# Reading a nanobody's interface with a D-alanyl carrier protein

The starting design is a nanobody whose CDR loops and framework meet a mostly helical face of the D-alanyl carrier protein from Dellaglioa algida.

Target sequence: MNTKDKVLEILENTTDSAEVRNNLDINIFDEGLLDSMGSIQLILELQNELGIDIPISEFERSEWATPNLIIAKVESMI

Starting nanobody: QVQLQESGGGLVQPGGSLRLSCAASGSDFRIAAMGWYRQAPGKQREQVATITSDGITFYADSVKGRFTISRDNAKNTVYLQMNSLKPEDTAVYYCNAIYLATPNRLDDSWGQGTQVTVSS

Predicted starting complex, target first:
């Protein structure tokens, strides 16, 4: 399973929504699909499943707001 | 700022057990997750175990079935029970806490680390 598919699977599970697969530019915070606790779970899932280190102090909602942005962020860390 | 105090490290024989503790203090911030990372000399720090405030747990594959994370919410304290220890578990273990610095900003704090040594 490639990185994009893993990220989308994690997002679908964390948001409990298939829309993250159907619209890769959906704003998950503005649409209420993720809140602060969900963001922590997302970060922890990504780190655990992908073996990457995501600096918590660098987490900005605008930079992590869509599936496409998250995929690009994660791919830059692998 | 959240302050973290670790304890429970030491020297143990292969197959032995240790229990690490980490207490958080010194802040009004809501702690959303606590856990442990470890770093062996010359290696990158890796996640070992994390527990969220609502009870979701994460374990590295290398420790599943051997390590158990638990929490005492009244004391803002987490514990790592490490069973069936192996030489490859030898590392400095760092406590980490993730908290909401503002409603929209996450931050974390790190402990000073406690050495765990498993002699072969």
């Amino acid at each position: 399973m490639n990185t994009k598919d893993k990220v989308l699977e994690i997002l679908e599970n964390t948001t409990d929504s298939a829309e993250v697969r159907n619209n890769l530019d959906i704003n998950i915070f503005d649409e209420g699909l993720l809140d602060s606790m969900g963001s922590i779970q997302l970060i922890l899932e990504l780190q655990n499943e992908l073996g990457i280190d995501i600096p918590i102090s660098e987490f900005e909602r605008s930079e992590w707001a869509t599936p496409n942005l998250i995929i690009a962020k994660v791919e830059s860390m692998i | 700022q959240v302050q973290l105090q670790e304890s429970g490290g030491g020297l143990v024989q292969p197959g032995g057990s240790l229990r690490l503790s980490c207490a958080a203090s010194g802040s009004d911030f809501r702690i959303a997750a606590m856990g442990w990372y470890r770093q062996a000399p010359g290696k990158q720090r890796e996640q070992v175990a994390t527990i969220t405030s609502d009870g979701i747990t994460f374990y590295a594959d290398s420790v599943k079935g051997r390590f158990t994370i638990s929490r005492d919410n009244a004391k803002n304290t987490v514990y790592l029970q490490m069973n069936s220890l192996k030489p490859e578990d030898t590392a400095v273990y760092y406590c980490n806490a993730i908290y909401l610095a503002t409603p929209n900003r996450l931050d974390d704090s790190w402990g000073q680390g406690t050495q765990v040594t498993v002699s072969s």

Numbering runs sequentially along each chain, without an antibody scheme. The nanobody's Ala32, Ile98, Leu106 and Asp108 cover the target's hydrophobic Met37, Ile40, Ile56 and Phe59, while its Thr50 and Phe58 rest against target Leu44. Its Tyr37, Pro103 and Asn104 hydrogen-bond to target Gln47, Ser36 and Arg61, respectively.

All structures and outcomes here are computed predictions, untested by experiment. Replacements are always in the nanobody, and each variant is compared with the parent, the best design so far.

## 1. D107P

Problem: Asp107 in CDR3 grazes target Ile56 and Ser57. What does D107P do?

Solution: It is expected to reduce affinity. Pro107 makes no lasting contact, and the nanobody docks differently, perhaps because proline constrains the backbone between the interface residues Leu106 and Asp108.

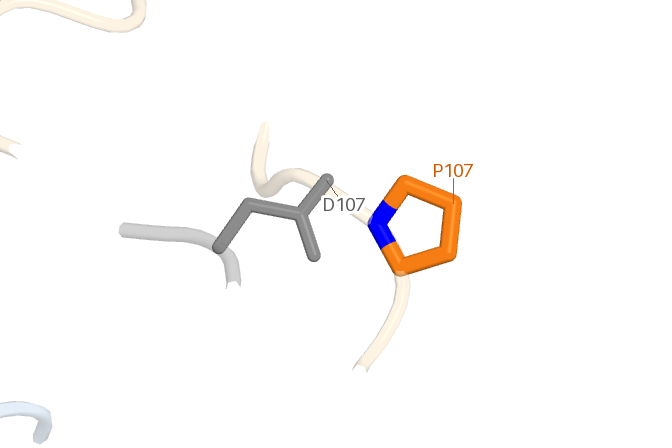
D107P, with the old binder laid onto the new pose and no target residue near enough to draw; close-ups show old side chains gray, new ones orange and target residues blue. Each close-up shows one of several predicted models, with close polar atoms joined by dashes; the text counts only contacts that most of the models share.

## 2. F58S

Problem: Phe58 in CDR2 lies against target Leu44, Glu45 and Asn48. How does F58S fare?

Solution: It is predicted to be tolerated, without gain, so the parent stays. Ser58 hydrogen-bonds to target Asn48, and nanobody Gln47 to target Gln47. These bonds may offset the lost packing.

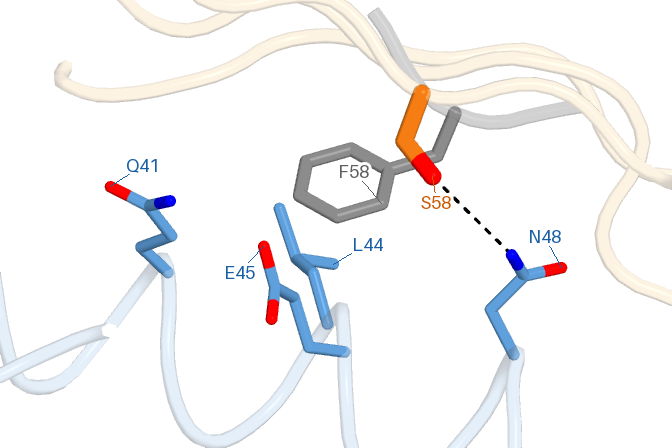
F58S with target Gln41, Leu44, Glu45 and Asn48.

## 3. Y59I and L106F

Problem: Tyr59 in CDR2 brushes target Asn48, and Leu106 in CDR3 covers target Ile40 and Phe59. What follows from Y59I with L106F?

Solution: Predicted affinity hardly changes. Ile59 remains marginal, while Phe106 meets target Ser36 and Ile40. Nanobody Pro103 and Asn104 lose their hydrogen bonds, so the ring seems merely to trade contacts.

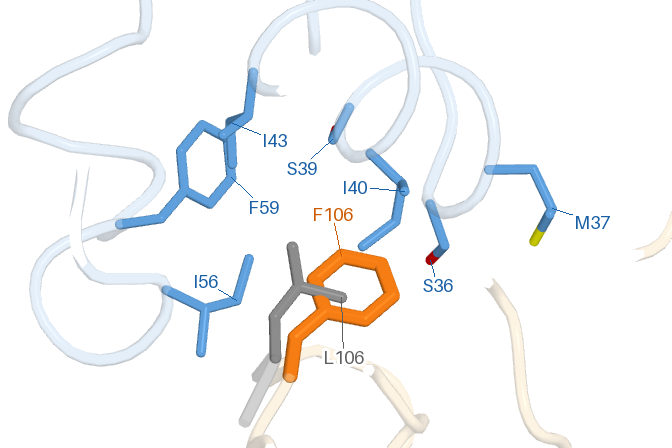
L106F with target Ser36, Met37, Ser39, Ile40, Ile43, Ile56 and Phe59.

## 4. D54P

Problem: Asp54 in CDR2 has no consistent target contact. Does D54P matter?

Solution: The replacement is predicted to be neutral and is not kept. Pro54 just reaches target Met37, probably too lightly to help, and nanobody Asn104 loses its hydrogen bond to target Arg61.

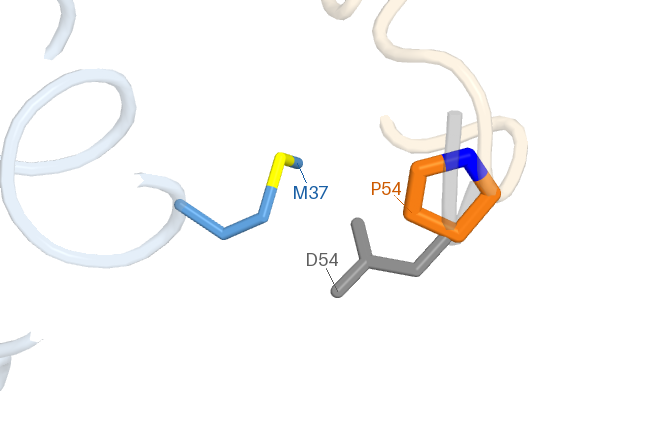
D54P with target Met37.

## 5. T52K, F58D and D107E

Problem: Thr52 in CDR2 skims target Leu44, Phe58 covers Leu44, Glu45 and Asn48, and Asp107 grazes Ile56 and Ser57. What do T52K, F58D and D107E do together?

Solution: This variant is expected to be a much weaker binder, and it has no reliable docking arrangement. Charges beside hydrophobic target Leu44, including an acid near Glu45, are plausible causes, but no replacement is isolated.

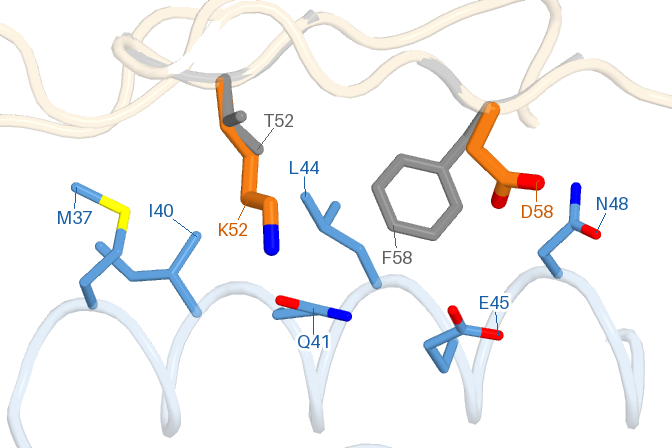
F58D and T52K, laid onto the parent's pose, with target Met37, Ile40, Gln41, Leu44, Glu45 and Asn48.

## 6. R30I and L100M

Problem: Arg30 in CDR1 makes no regular contact, and Leu100 in CDR3 lightly meets target Ser36. What about R30I with L100M?

Solution: The pair is predicted to be tolerated, leaving the parent in place. Ile30 stays out of contact, while Met100 settles against target Ser36 and Met37. Extra packing at this edge apparently adds little.

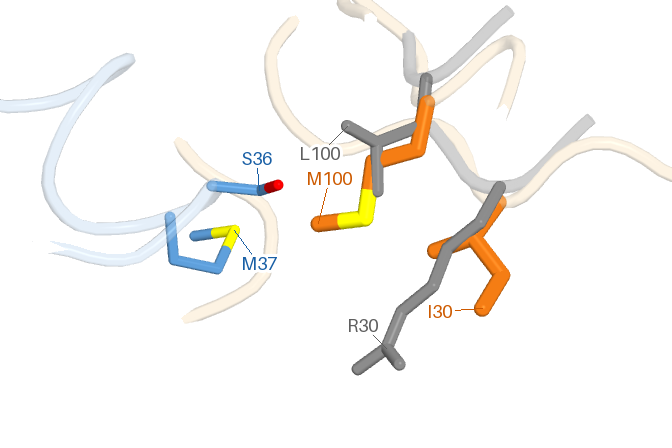
L100M and R30I with target Ser36 and Met37.

## 7. T52N, D54E and I56K

Problem: In CDR2, Thr52 skims target Leu44, Asp54 lacks a partner, and Ile56 brushes target Gln41. How do T52N, D54E and I56K fare?

Solution: Together they are predicted to be damaging. Asn52 hydrogen-bonds to target Gln41, Lys56 forms a salt bridge with target Glu45, and Glu54 stays free. However, nanobody Thr50 and Phe58 come off target Leu44, a loss the polar links probably cannot repay.

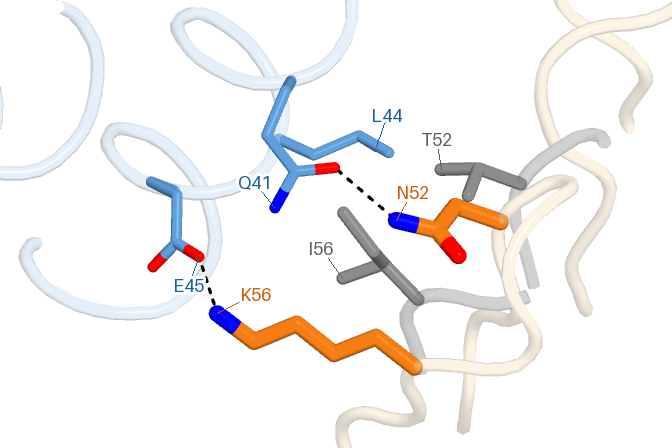
I56K and T52N with target Gln41, Leu44 and Glu45.

## 8. F58I

Problem: Phe58 spans target Leu44, Glu45 and Asn48. What does F58I bring?

Solution: It is expected to enhance affinity, and this variant becomes the parent. Ile58 concentrates its packing on target Leu44. A compact, branched hydrocarbon may fit that leucine better than a broad ring, while supplying a hydrophobic surface that serine lacks.

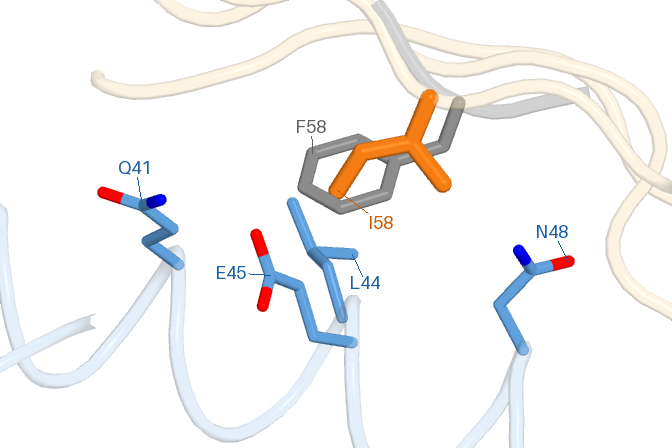
F58I with target Gln41, Leu44, Glu45 and Asn48.

## 9. A32L and I98V

Problem: In this parent, Ala32 in CDR1 only brushes target Met37 and Ile40, while Ile98 in CDR3 sits against target Ile40 and Ile56. What comes of A32L with I98V?

Solution: Predicted affinity stays level, and the pair is not kept. Leu32 packs against Met37 and Ile40, Val98 retains its partners, and nanobody Arg105 loses a salt bridge to target Glu60. Growing one side chain and shrinking another may cancel out.

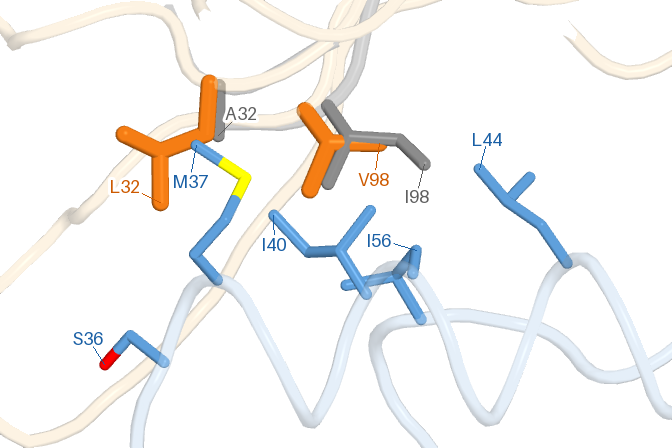
I98V and A32L with target Ser36, Met37, Ile40, Leu44 and Ile56.

## 10. D28T and A32L

Problem: Asp28 in CDR1 has no stable contact, and Ala32 brushes target Met37 and Ile40. What comes of D28T with A32L?

Solution: The variant is expected to be a stronger binder and becomes the parent. Leu32 again fills in against Met37 and Ile40, although nanobody Arg105 loses target Glu60 and Leu106 leaves target Phe59. Thr28 contacts nothing, making leucine's packing the likelier cause, but neither replacement is tested alone.

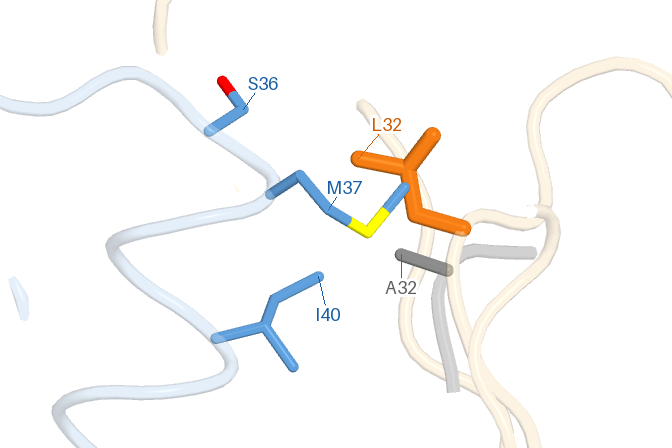
A32L with target Ser36, Met37 and Ile40.

## 11. Y59F

Problem: Tyr59 is in faint contact with target Asn48. What does Y59F change?

Solution: It is predicted to be tolerated, with no advantage, so the parent stays. Nanobody Phe59 hydrogen-bonds to Asn48 through its backbone, and the missing hydroxyl appears dispensable.

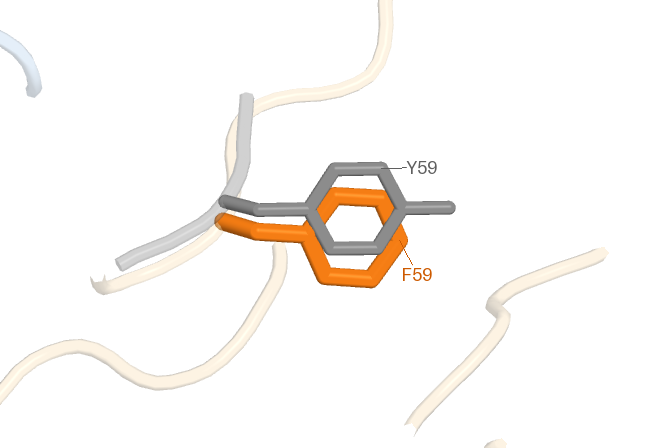
Y59F, with no target residue near enough to draw.

## 12. Y59F and D107K

Problem: Tyr59 brushes target Asn48, and Asp107 grazes target Ile56 and Ser57. How does Y59F fare alongside D107K?

Solution: The combination is predicted to be advantageous and is carried forward. Phe59 and Lys107 only skim Asn48 and Ile56, respectively, while nanobody Leu32 gains target Ser36. Since Y59F alone is neutral, D107K or the pairing seems responsible, probably indirectly.

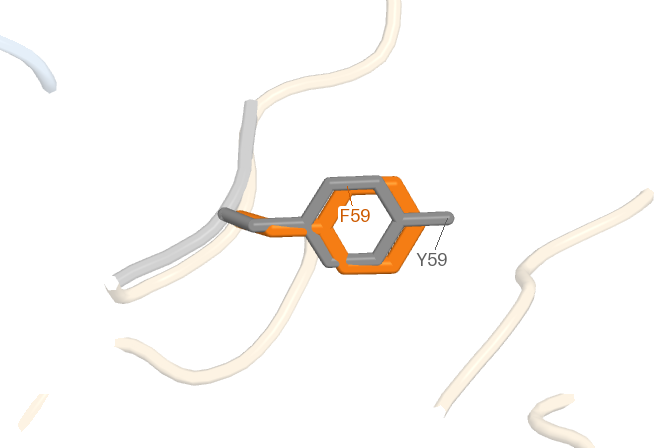
Y59F, with no target residue within drawing range.

## 13. I98V and K107D

Problem: Ile98 rests against target Ile40 and Ile56, and Lys107 skims the latter. What happens with I98V and K107D?

Solution: They are expected to reduce affinity sharply. Both positions keep their partners, but nanobody Leu32 loses target Ser36 and Asn104 loses its hydrogen bond to target Arg61. This variant cannot separate the replacements' effects.

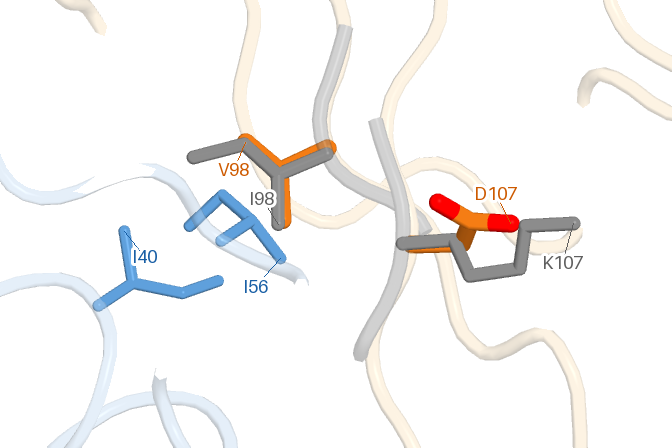
I98V and K107D with target Ile40 and Ile56.

## 14. I98V

Problem: Ile98 bridges target Ile40 and Ile56. What does I98V do alone?

Solution: It is predicted to be severely damaging. Val98 reaches both isoleucines, but being one carbon smaller, it probably fills the space less well. That could explain the previous variant, and may have masked a gain from Leu32 in variant 9.

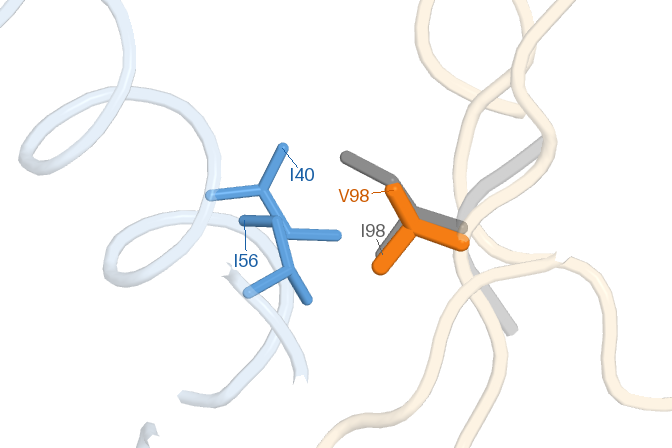
I98V with target Ile40 and Ile56.

## 15. S53R, I98V and T102N

Problem: Ser53 in CDR2 grazes target Met37, Ile98 bridges target Ile40 and Ile56, and Thr102 in CDR3 lacks a partner. How do S53R, I98V and T102N combine?

Solution: A weaker binder is expected. Arg53 leans on Met37, Val98 keeps its partners, and Asn102 stays free. Nanobody Leu32 loses target Ser36 and Met37, Leu106 regains target Phe59, and Asn104 switches to a backbone-to-backbone bond with target Arg61. The additions may partly cushion the cost of valine.

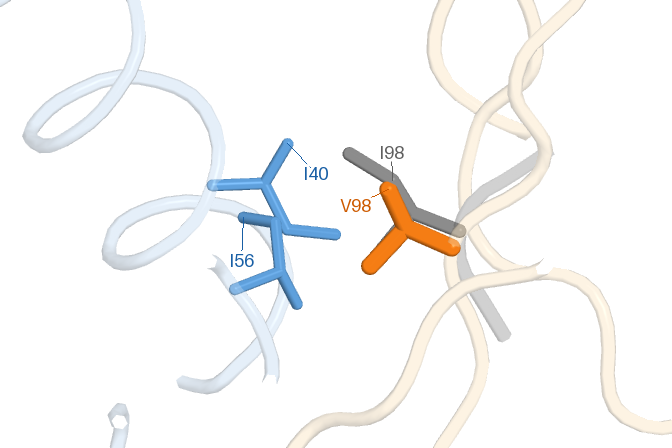
I98V with target Ile40 and Ile56.

## 16. A101P

Problem: Ala101 in CDR3 has no persistent target contact. What is the effect of A101P?

Solution: Affinity is expected to fall steeply. Pro101 also makes no contact, yet nanobody Leu32 loses target Ser36 and Asn104 loses its hydrogen bond to target Arg61. With these neighbours, proline may bend the loop unfavorably.

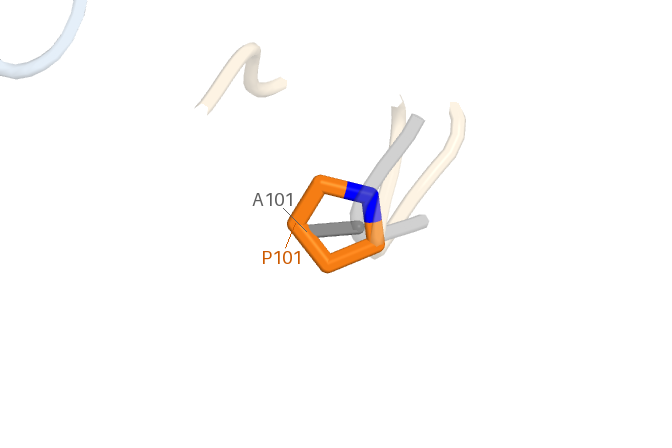
A101P, with no target residue near enough to draw.

## 17. L100P, A101P and K107D

Problem: Leu100 brushes target Ser36, Ala101 is free, and Lys107 skims target Ile56. What do L100P, A101P and K107D do together?

Solution: They are expected to enhance affinity, and all are kept. Pro100 and Asp107 touch the target only lightly, and Pro101 not at all. Nanobody Pro103 gains a backbone hydrogen bond to target Arg61, Asn104 exchanges its earlier bond for a backbone-to-backbone one, and Leu106 regains target Phe59. Consecutive prolines may hold a loop shape that Pro101 alone cannot, though K107D could contribute.

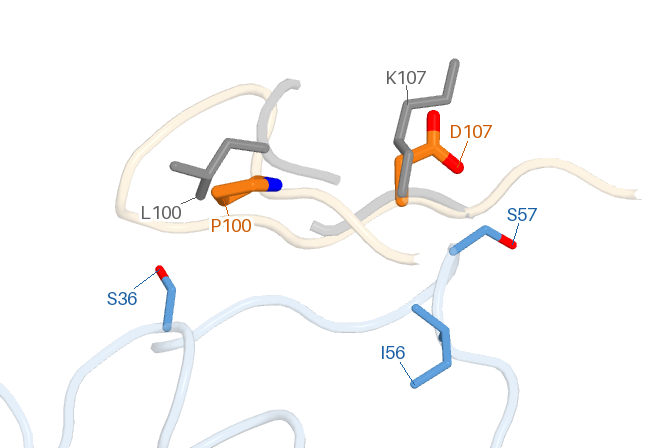
K107D and L100P with target Ser36, Ile56 and Ser57.

## The resulting design

Variant 17 is the best overall, with a confidently modelled interface, and is expected to be a much stronger binder than the start. It carries D28T, A32L, F58I, Y59F, L100P and A101P, with Asp107 restored.

Final nanobody: QVQLQESGGGLVQPGGSLRLSCAASGSTFRILAMGWYRQAPGKQREQVATITSDGITIFADSVKGRFTISRDNAKNTVYLQMNSLKPEDTAVYYCNAIYPPTPNRLDDSWGQGTQVTVSS

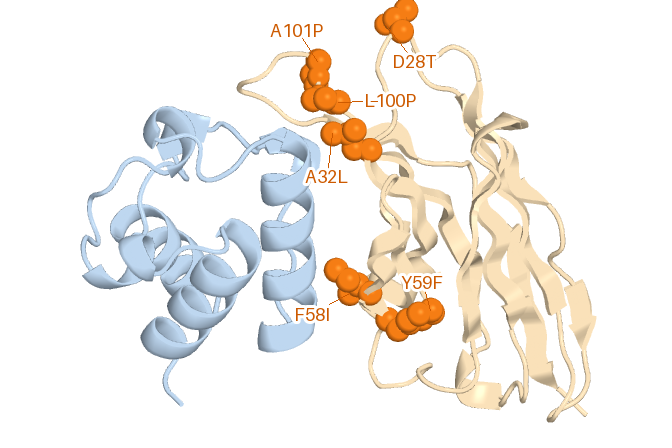
The final complex, with the target pale blue, the binder pale orange and side chains that differ from the start as orange spheres.

## What this target wants

The predictions favor closely fitted aliphatic side chains: nanobody Leu32 against target Met37 and Ile40, Ile98 between target Ile40 and Ile56, and Ile58 with Thr50 over target Leu44. Nanobody Leu106 covers target Ile40 and Phe59, while Thr52 and Asp108 rest against target Met37 and Ile56, respectively.

Hydrogen bonds frame this core, from nanobody Tyr37 to target Gln47, from the backbone at 59 to target Asn48, and from the backbone at 103 and 104 to target Arg61. Prolines at 100 and 101 are favored together, in combination with Asp107.

The predictions argue against valine at 98, proline at 107, proline at 101 alone, and polar or charged CDR2 combinations that sacrifice packing against target Leu44.